The binder, a minibinder of 85 residues, covers a largely helical surface of the cellobiose-specific IIA component of a PTS system from an unclassified Spiroplasma. Nonpolar and charged side chains both line this surface.

Target sequence: MDWEAISFGIITSTASAKSNAFKAIEAAKSKDFNLSNSLIETAKSELSSARKFHMDVVAKEANKEKVEYSVLYIHAEDSLTSAEVIIQLSVQIIDIWKDKK

Starting binder: SMSPDEEVEFRLRRLERLLARDAREIMRRAADLSPEIRAELREKIAEIARIALRKKRPYLEPSIRYLHRLERRDRGGGRGGRRRR

The predicted pose of the binder on its target:
Amino acid sequence: MDWEAISFGIITSTASAKSNAFKAIEAAKSKDFNLSNSLIETAKSELSSARKFHMDVVAKEANKEKVEYSVLYIHAEDSLTSAEVIIQLSVQIIDIWKDKK
Amino acid sequence: SMSPDEEVEFRLRRLERLLARDAREIMRRAADLSPEIRAELREKIAEIARIALRKKRPYLEPSIRYLHRLERRDRGGGRGGRRRR
Repeated sequence: MDWEAISFGIITSTASAKSNAFKAIEAAKSKDFNLSNSLIETAKSELSSARKFHMDVVAKEANKEKVEYSVLYIHAEDSLTSAEVIIQLSVQIIDIWKDKK
Repeated sequence: SMSPDEEVEFRLRRLERLLARDAREIMRRAADLSPEIRAELREKIAEIARIALRKKRPYLEPSIRYLHRLERRDRGGGRGGRRRR
């Protein structure tokens, strides 16, 4: 199991998710709500894939051996937390533009 | 050099600074909204950030303590004799 590759994959996917969430806000400001919704769904999908993939690998390792924490894995989990917050905020903020103009 | 409790606080402060940076980007994009809407948005951001930091702490503490146990074992000269990559 290549923990470094998994951790970097998670970090990369969450960075892309945050970028797409910010792009979704910009699209909403331009009143392109179809694009905004599509970008949010992409961001959610990227985050979900990173979490599911990592959990699947962790489950396989735990089934054979205990998973040991690493500094890189902790950073990957921090990145997941950050992306979750940004996506949650982006959804609420986009609603402001949908309701107001 | 840092104790486990100090490292937990350090990492939570780093996450808090990251969220504050993102909040500034959000508020910049909201500059043309009314003062009332901007104030409400600031309150929502603060609430969500506070919840996220509170939820992160219980996950972070065990991981940091585990890593500190490994450091003490390595400094004590005890090697597991295991290959690890």

All structures and outcomes here are predictions, not experimental measurements. Each step mutates the parent, the best binder so far, and is judged against it.

## Step 1

L15→I and D22→P alter helix 1, and L41→I helix 2. The old residues touch target T81, K18/F22/I86 and I93, respectively. The variant matches the parent in silico and is set aside. The isoleucines add contacts with target D78 and I96, while proline forfeits the K18 salt bridge, so gains and losses may cancel.

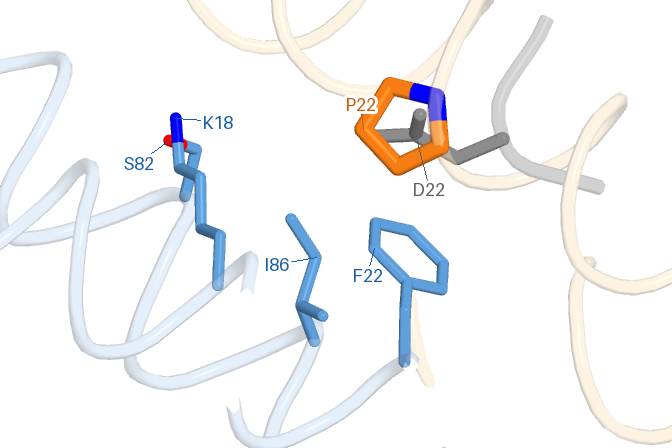
D22→P near target K18, F22, S82 and I86, with the old side chain gray, the new one orange and target residues blue. Here and below, any dashes link polar atoms that lie close in one sampled model; the discussion ignores those that don't recur across predictions.

## Step 2

R11→H, L33→I in the loop, and I48→N replace residues that graze target I74/D78, rest on W97 and lie against Q88/L89, respectively. Computed performance is essentially unchanged, and the parent stays. H11 settles on target I74 and I33 adds I96, perhaps offsetting polar N48, which only skims its mostly nonpolar site.

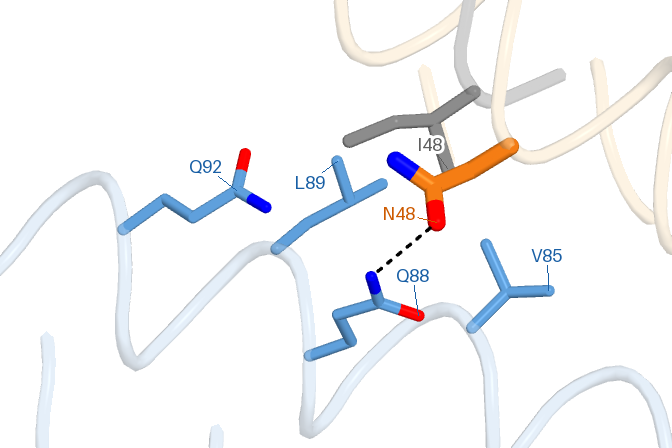
I48→N beside target V85, Q88, L89 and Q92.

## Step 3

I37→E, Y66→R and D74→E all fall in helix 2. Binder I37 brushes target I96, Y66 lies on target Y69, and D74 has no stable partner. This combination outperforms the parent in silico and replaces it. E37 forms a salt bridge with target K100, a plausible but unisolated source of the gain. Binder R66 retains the Y69 contact, and E74 remains unpaired.

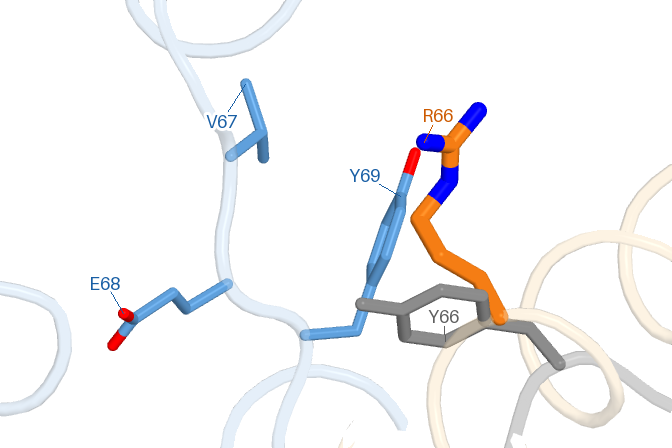
Y66→R beside target V67, E68 and Y69.

## Step 4

R29→L removes a helix 1 arginine that lies across target F22, I25 and E26, pairs with E26 and makes a backbone hydrogen bond with target K29. The result is a tie in silico, so arginine stays. Leucine preserves the packing and the backbone bond, suggesting that the salt bridge is dispensable.

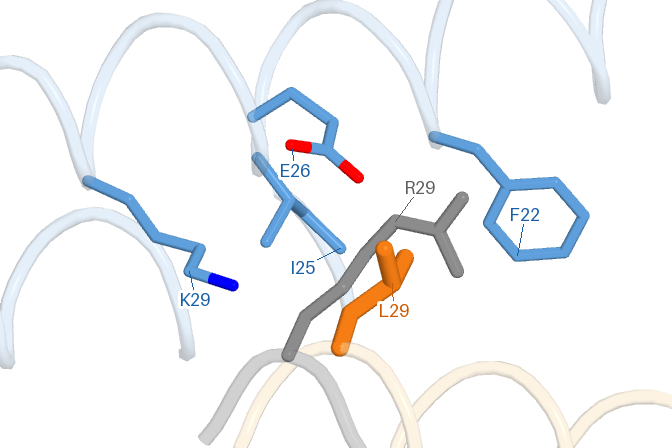
R29→L among target F22, I25, E26 and K29.

## Step 5

L33→V shortens the loop residue that contacts target I96 and W97. The mutant underperforms in silico and is discarded. Valine holds W97 but misses I96. It probably lacks the reach for this hydrophobic patch, and new contacts by neighboring binder residues do not compensate.

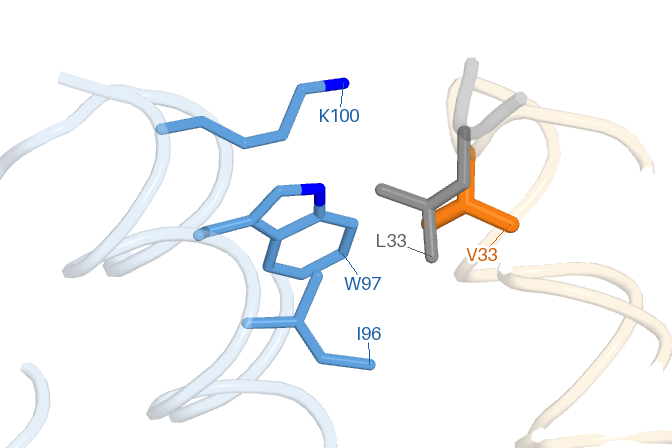
L33→V near target I96, W97 and K100.

## Step 6

I48→V trims a helix 2 side chain resting on target V85 and L89. In silico, the mutant outperforms the parent and is carried forward. V48 keeps both contacts and adds target Q88. A slightly smaller nonpolar group may seat more comfortably between the helices.

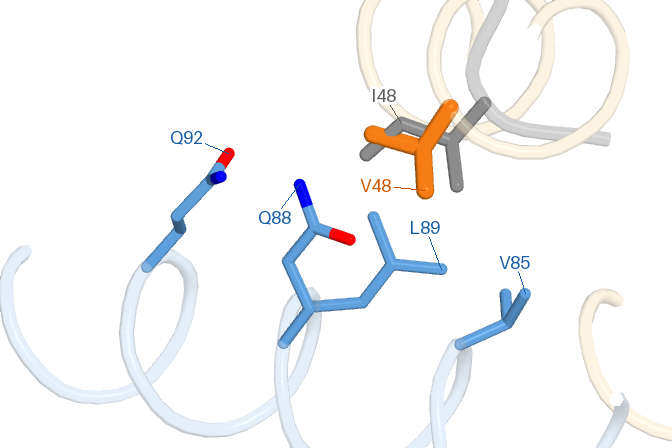
I48→V against target V85, Q88, L89 and Q92.

## Step 7

L18→E, I26→Y and E37→W are made together. Binder L18 touches target D78/S82, I26 sits among I86/L89/I93, and E37 pairs with K100. The variant underperforms by a wide margin in silico and is dropped.

E18 pairs with target K18 and hydrogen-bonds to S82. Y26 spreads to target F22 and I25 and bonds to S90 and the I86 backbone, while W37 lies on I96 and K100. Despite these additions, the lost K100 salt bridge, crowding by tyrosine or a carboxylate near target D78 could each be costly.

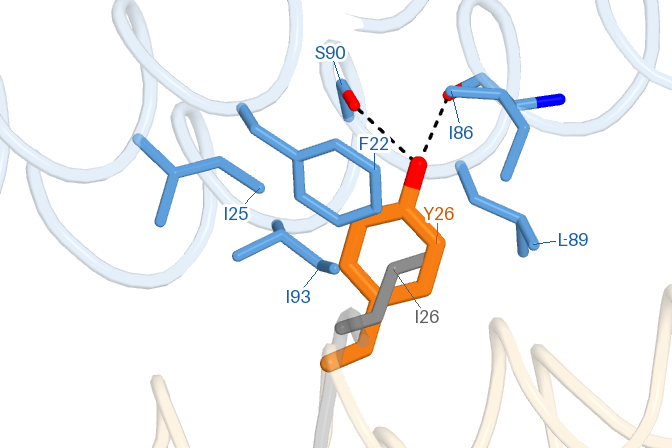
I26→Y among target F22, I25, I86, L89, S90 and I93.

## Step 8

R11→I, R29→A and A52→E replace residues that contact target I74, span F22/I25/E26 and graze T81/V85, respectively. The parent is retained, as the variant underperforms it heavily in silico. I11 still meets target I74, but A29 keeps only its backbone bond, and E52 packs against T81/V85 with its charge near target E84. Lost packing and repulsion are both likely contributors.

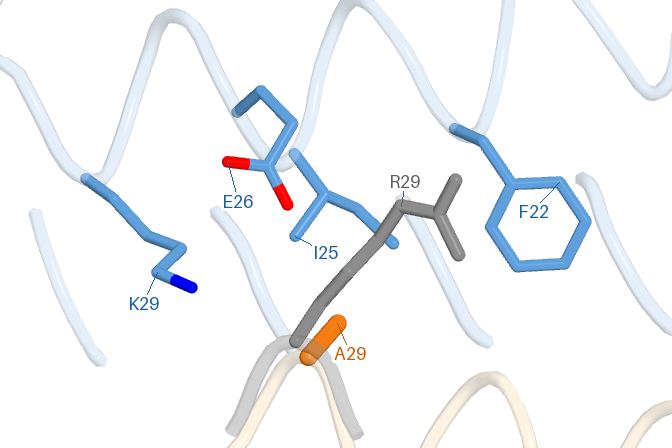
R29→A near target F22, I25, E26 and K29.

## Step 9

E7→F changes a helix 1 residue with no lasting target contact, and K44→S a helix 2 residue that skims target L89 and Q92. The pair strongly outperforms the parent in silico, and both are kept. S44 hydrogen-bonds to target Q92, F7 grazes I74, and binder D32 now engages target K29 and W97. With other contacts lost, including the K18 salt bridge, these modest changes do not readily explain so large a gain.

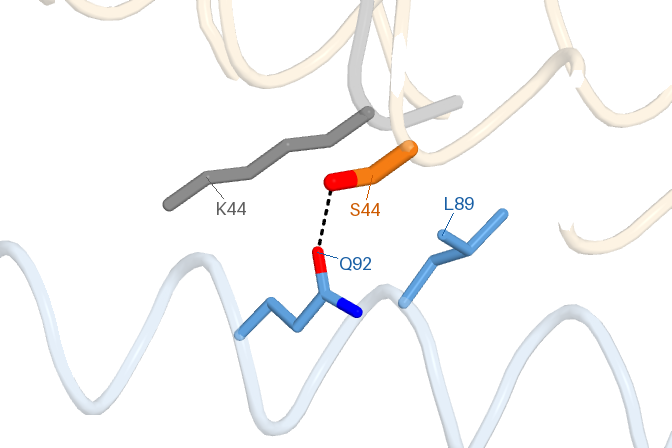
K44→S beside target L89 and Q92.

## Step 10

R11→L, S44→K and L67→N come next. Binder R11 touches target I74 and pairs with E77 and D78, S44 bonds to Q92, and L67 rests on Y69. A new parent emerges, outperforming the old one in silico.

L11 covers target Y69 and I74, and binder F7 joins it on Y69. N67 contacts target K66 and hydrogen-bonds to the V67 backbone. This hydrophobic cluster and polar anchor may outweigh the lost salt bridges. The restored K44 lies against target Q92, so the serine's bond appears inessential.

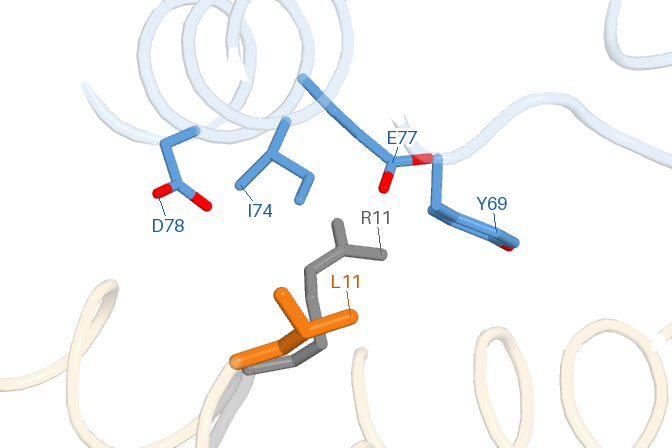
R11→L near target Y69, I74, E77 and D78.

## Step 11

D32→W changes a loop residue touching target W97. K44→E and E71→D alter residues that contact target Q92 and pair with target K66, respectively. In silico the variant is level with the parent, which stands. W32 spreads over target I25, K29, I93 and W97, while E44 and D71 keep their partners. Binder R29 loses its polar links and L33 its I96 contact, possibly cancelling the added packing.

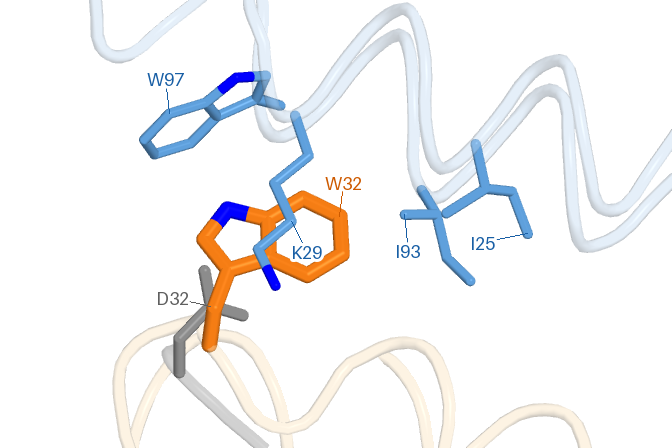
D32→W among target I25, K29, I93 and W97.

## Step 12

R14→A truncates a helix 1 arginine that leans on target I74 and pairs with D78. The change makes little difference in silico and is not kept. Alanine hardly reaches D78, while binder D22 regains its salt bridge with target K18. The arginine's contacts seem expendable or replaceable.

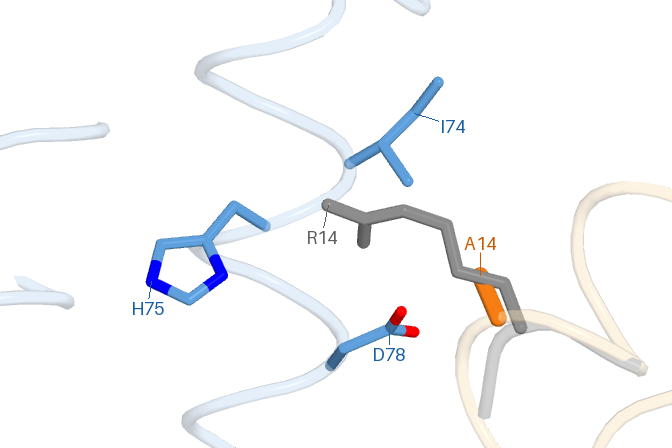
R14→A near target I74, H75 and D78.

## Step 13

F7→W, I26→V and L33→Y resize residues lying on target Y69, L89 and I96/W97, respectively. Together they underperform in silico, leaving the parent in place. W7 only brushes target Y69 and I74, and V26 trades L89 for I93. Y33 keeps its partners and adds packing and a backbone hydrogen bond at target I93. Looser fits at binder positions 7 and 26 may be responsible, although the tyrosine cannot be excluded.

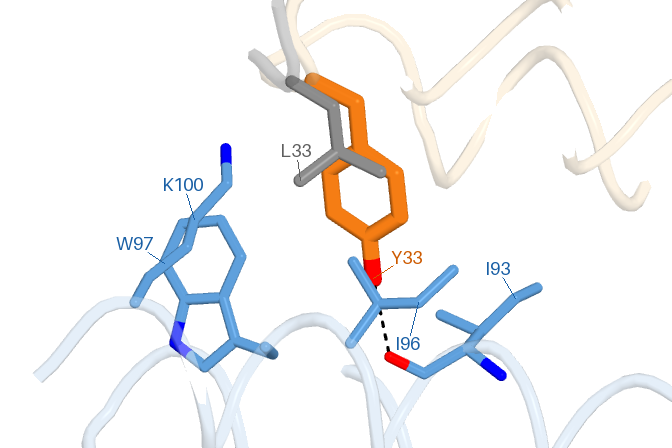
L33→Y beside target I93, I96, W97 and K100.

## Step 14

L18→I, A30→V and L60→A affect residues that touch target D78/S82, graze W97 and rest on Y69, respectively. This set markedly underperforms in silico and is abandoned. V30 meets target W97, but I18 loses S82, A60 leaves Y69, and binder R14 lets go of target I74 and D78. Thinner packing at either former leucine could explain the drop.

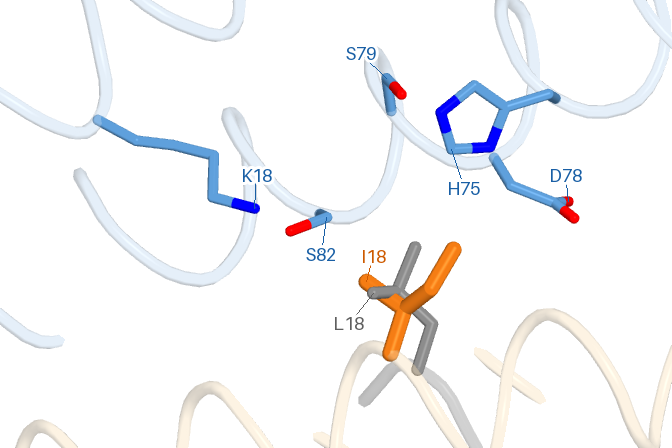
L18→I near target K18, H75, D78, S79 and S82.

## Step 15

N67→Y and E71→I replace two helix 2 residues contacting target K66. The asparagine also bonds to the target V67 backbone, and the glutamate pairs with K66. The variant neither outperforms nor underperforms in silico, and the parent remains. Y67 lies across target K66, E68 and Y69, while I71 only skims K66. Broader packing may substitute for the lost polar bonds.

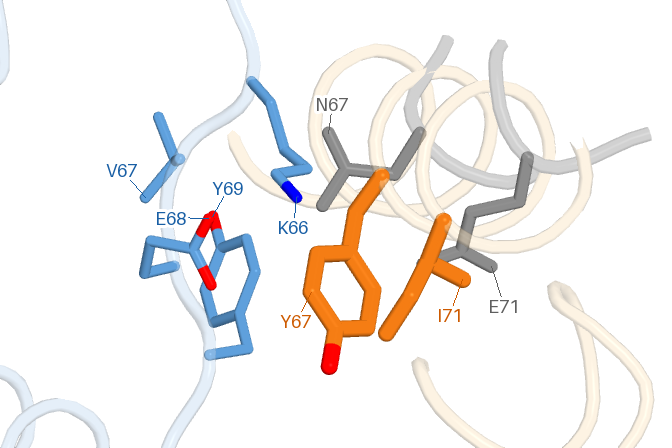
N67→Y and E71→I beside target K66, V67, E68 and Y69.

## Step 16

A52→K, K56→H and Y59→M lie along helix 2. Binder A52 grazes target T81/V85, K56 hydrogen-bonds to T81, and Y59 bonds to H54 and E77. Underperforming in silico, the variant is not adopted. K52 packs on target T81/V85 and pairs with E84, but H56 makes only glancing contact and M59 disengages. The lost hydrogen bonds probably outweigh the new salt bridge.

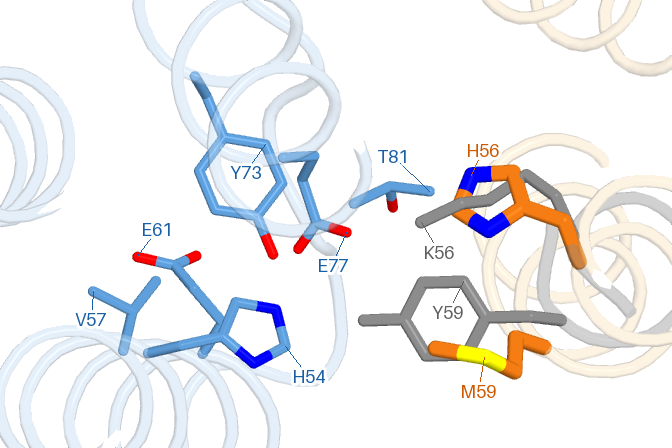
Y59→M and K56→H near target H54, V57, E61, Y73, E77 and T81.

## Final design and target preferences

The best design arises in step 10 and far outperforms the starting binder in silico, with a confidently predicted interface. It carries E7→F, R11→L, I37→E, I48→V, Y66→R, L67→N and D74→E.

Final binder: SMSPDEFVEFLLRRLERLLARDAREIMRRAADLSPEERAELREKIAEVARIALRKKRPYLEPSIRRNHRLERRERGGGRGGRRRR

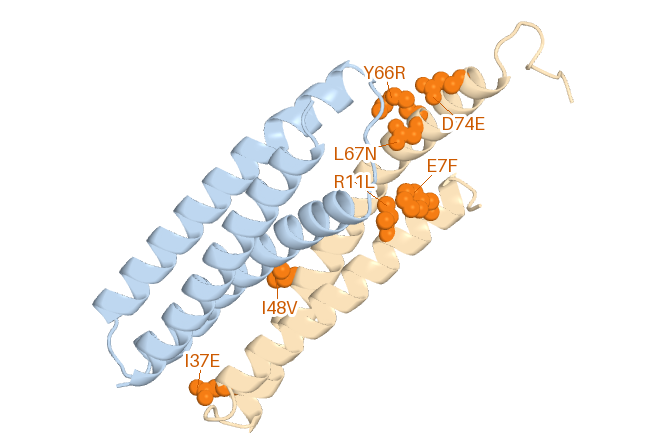
The final complex, with the target pale blue, the binder pale orange and side chains differing from the start as orange spheres.

The predictions favor aliphatic side chains along target V85, L89, I93, I96 and W97, supplied by binder L19, I26, L33, L41, I45 and V48. Single mutations support valine over isoleucine at binder position 48 and leucine over valine at 33. Target Y69 and I74 suit a hydrophobic cluster of binder F7, L11 and L60, while binder L15 and L18 cover target D78, T81 and S82. Binder position 29 appears to need enough length to reach target F22, but no charge.

Less certainly, because these changes come in groups, the predictions favor binder E37 opposite target K100, and hydrogen-bonding K56 and Y59 facing target T81, H54 and E77. Binder positions 14 and 44 look tolerant. Changes best avoided include alanine at binder position 29 or 60, resizing I26, replacing L18, and placing an acid near target E84. Extra contacts alone do not ensure tighter predicted binding.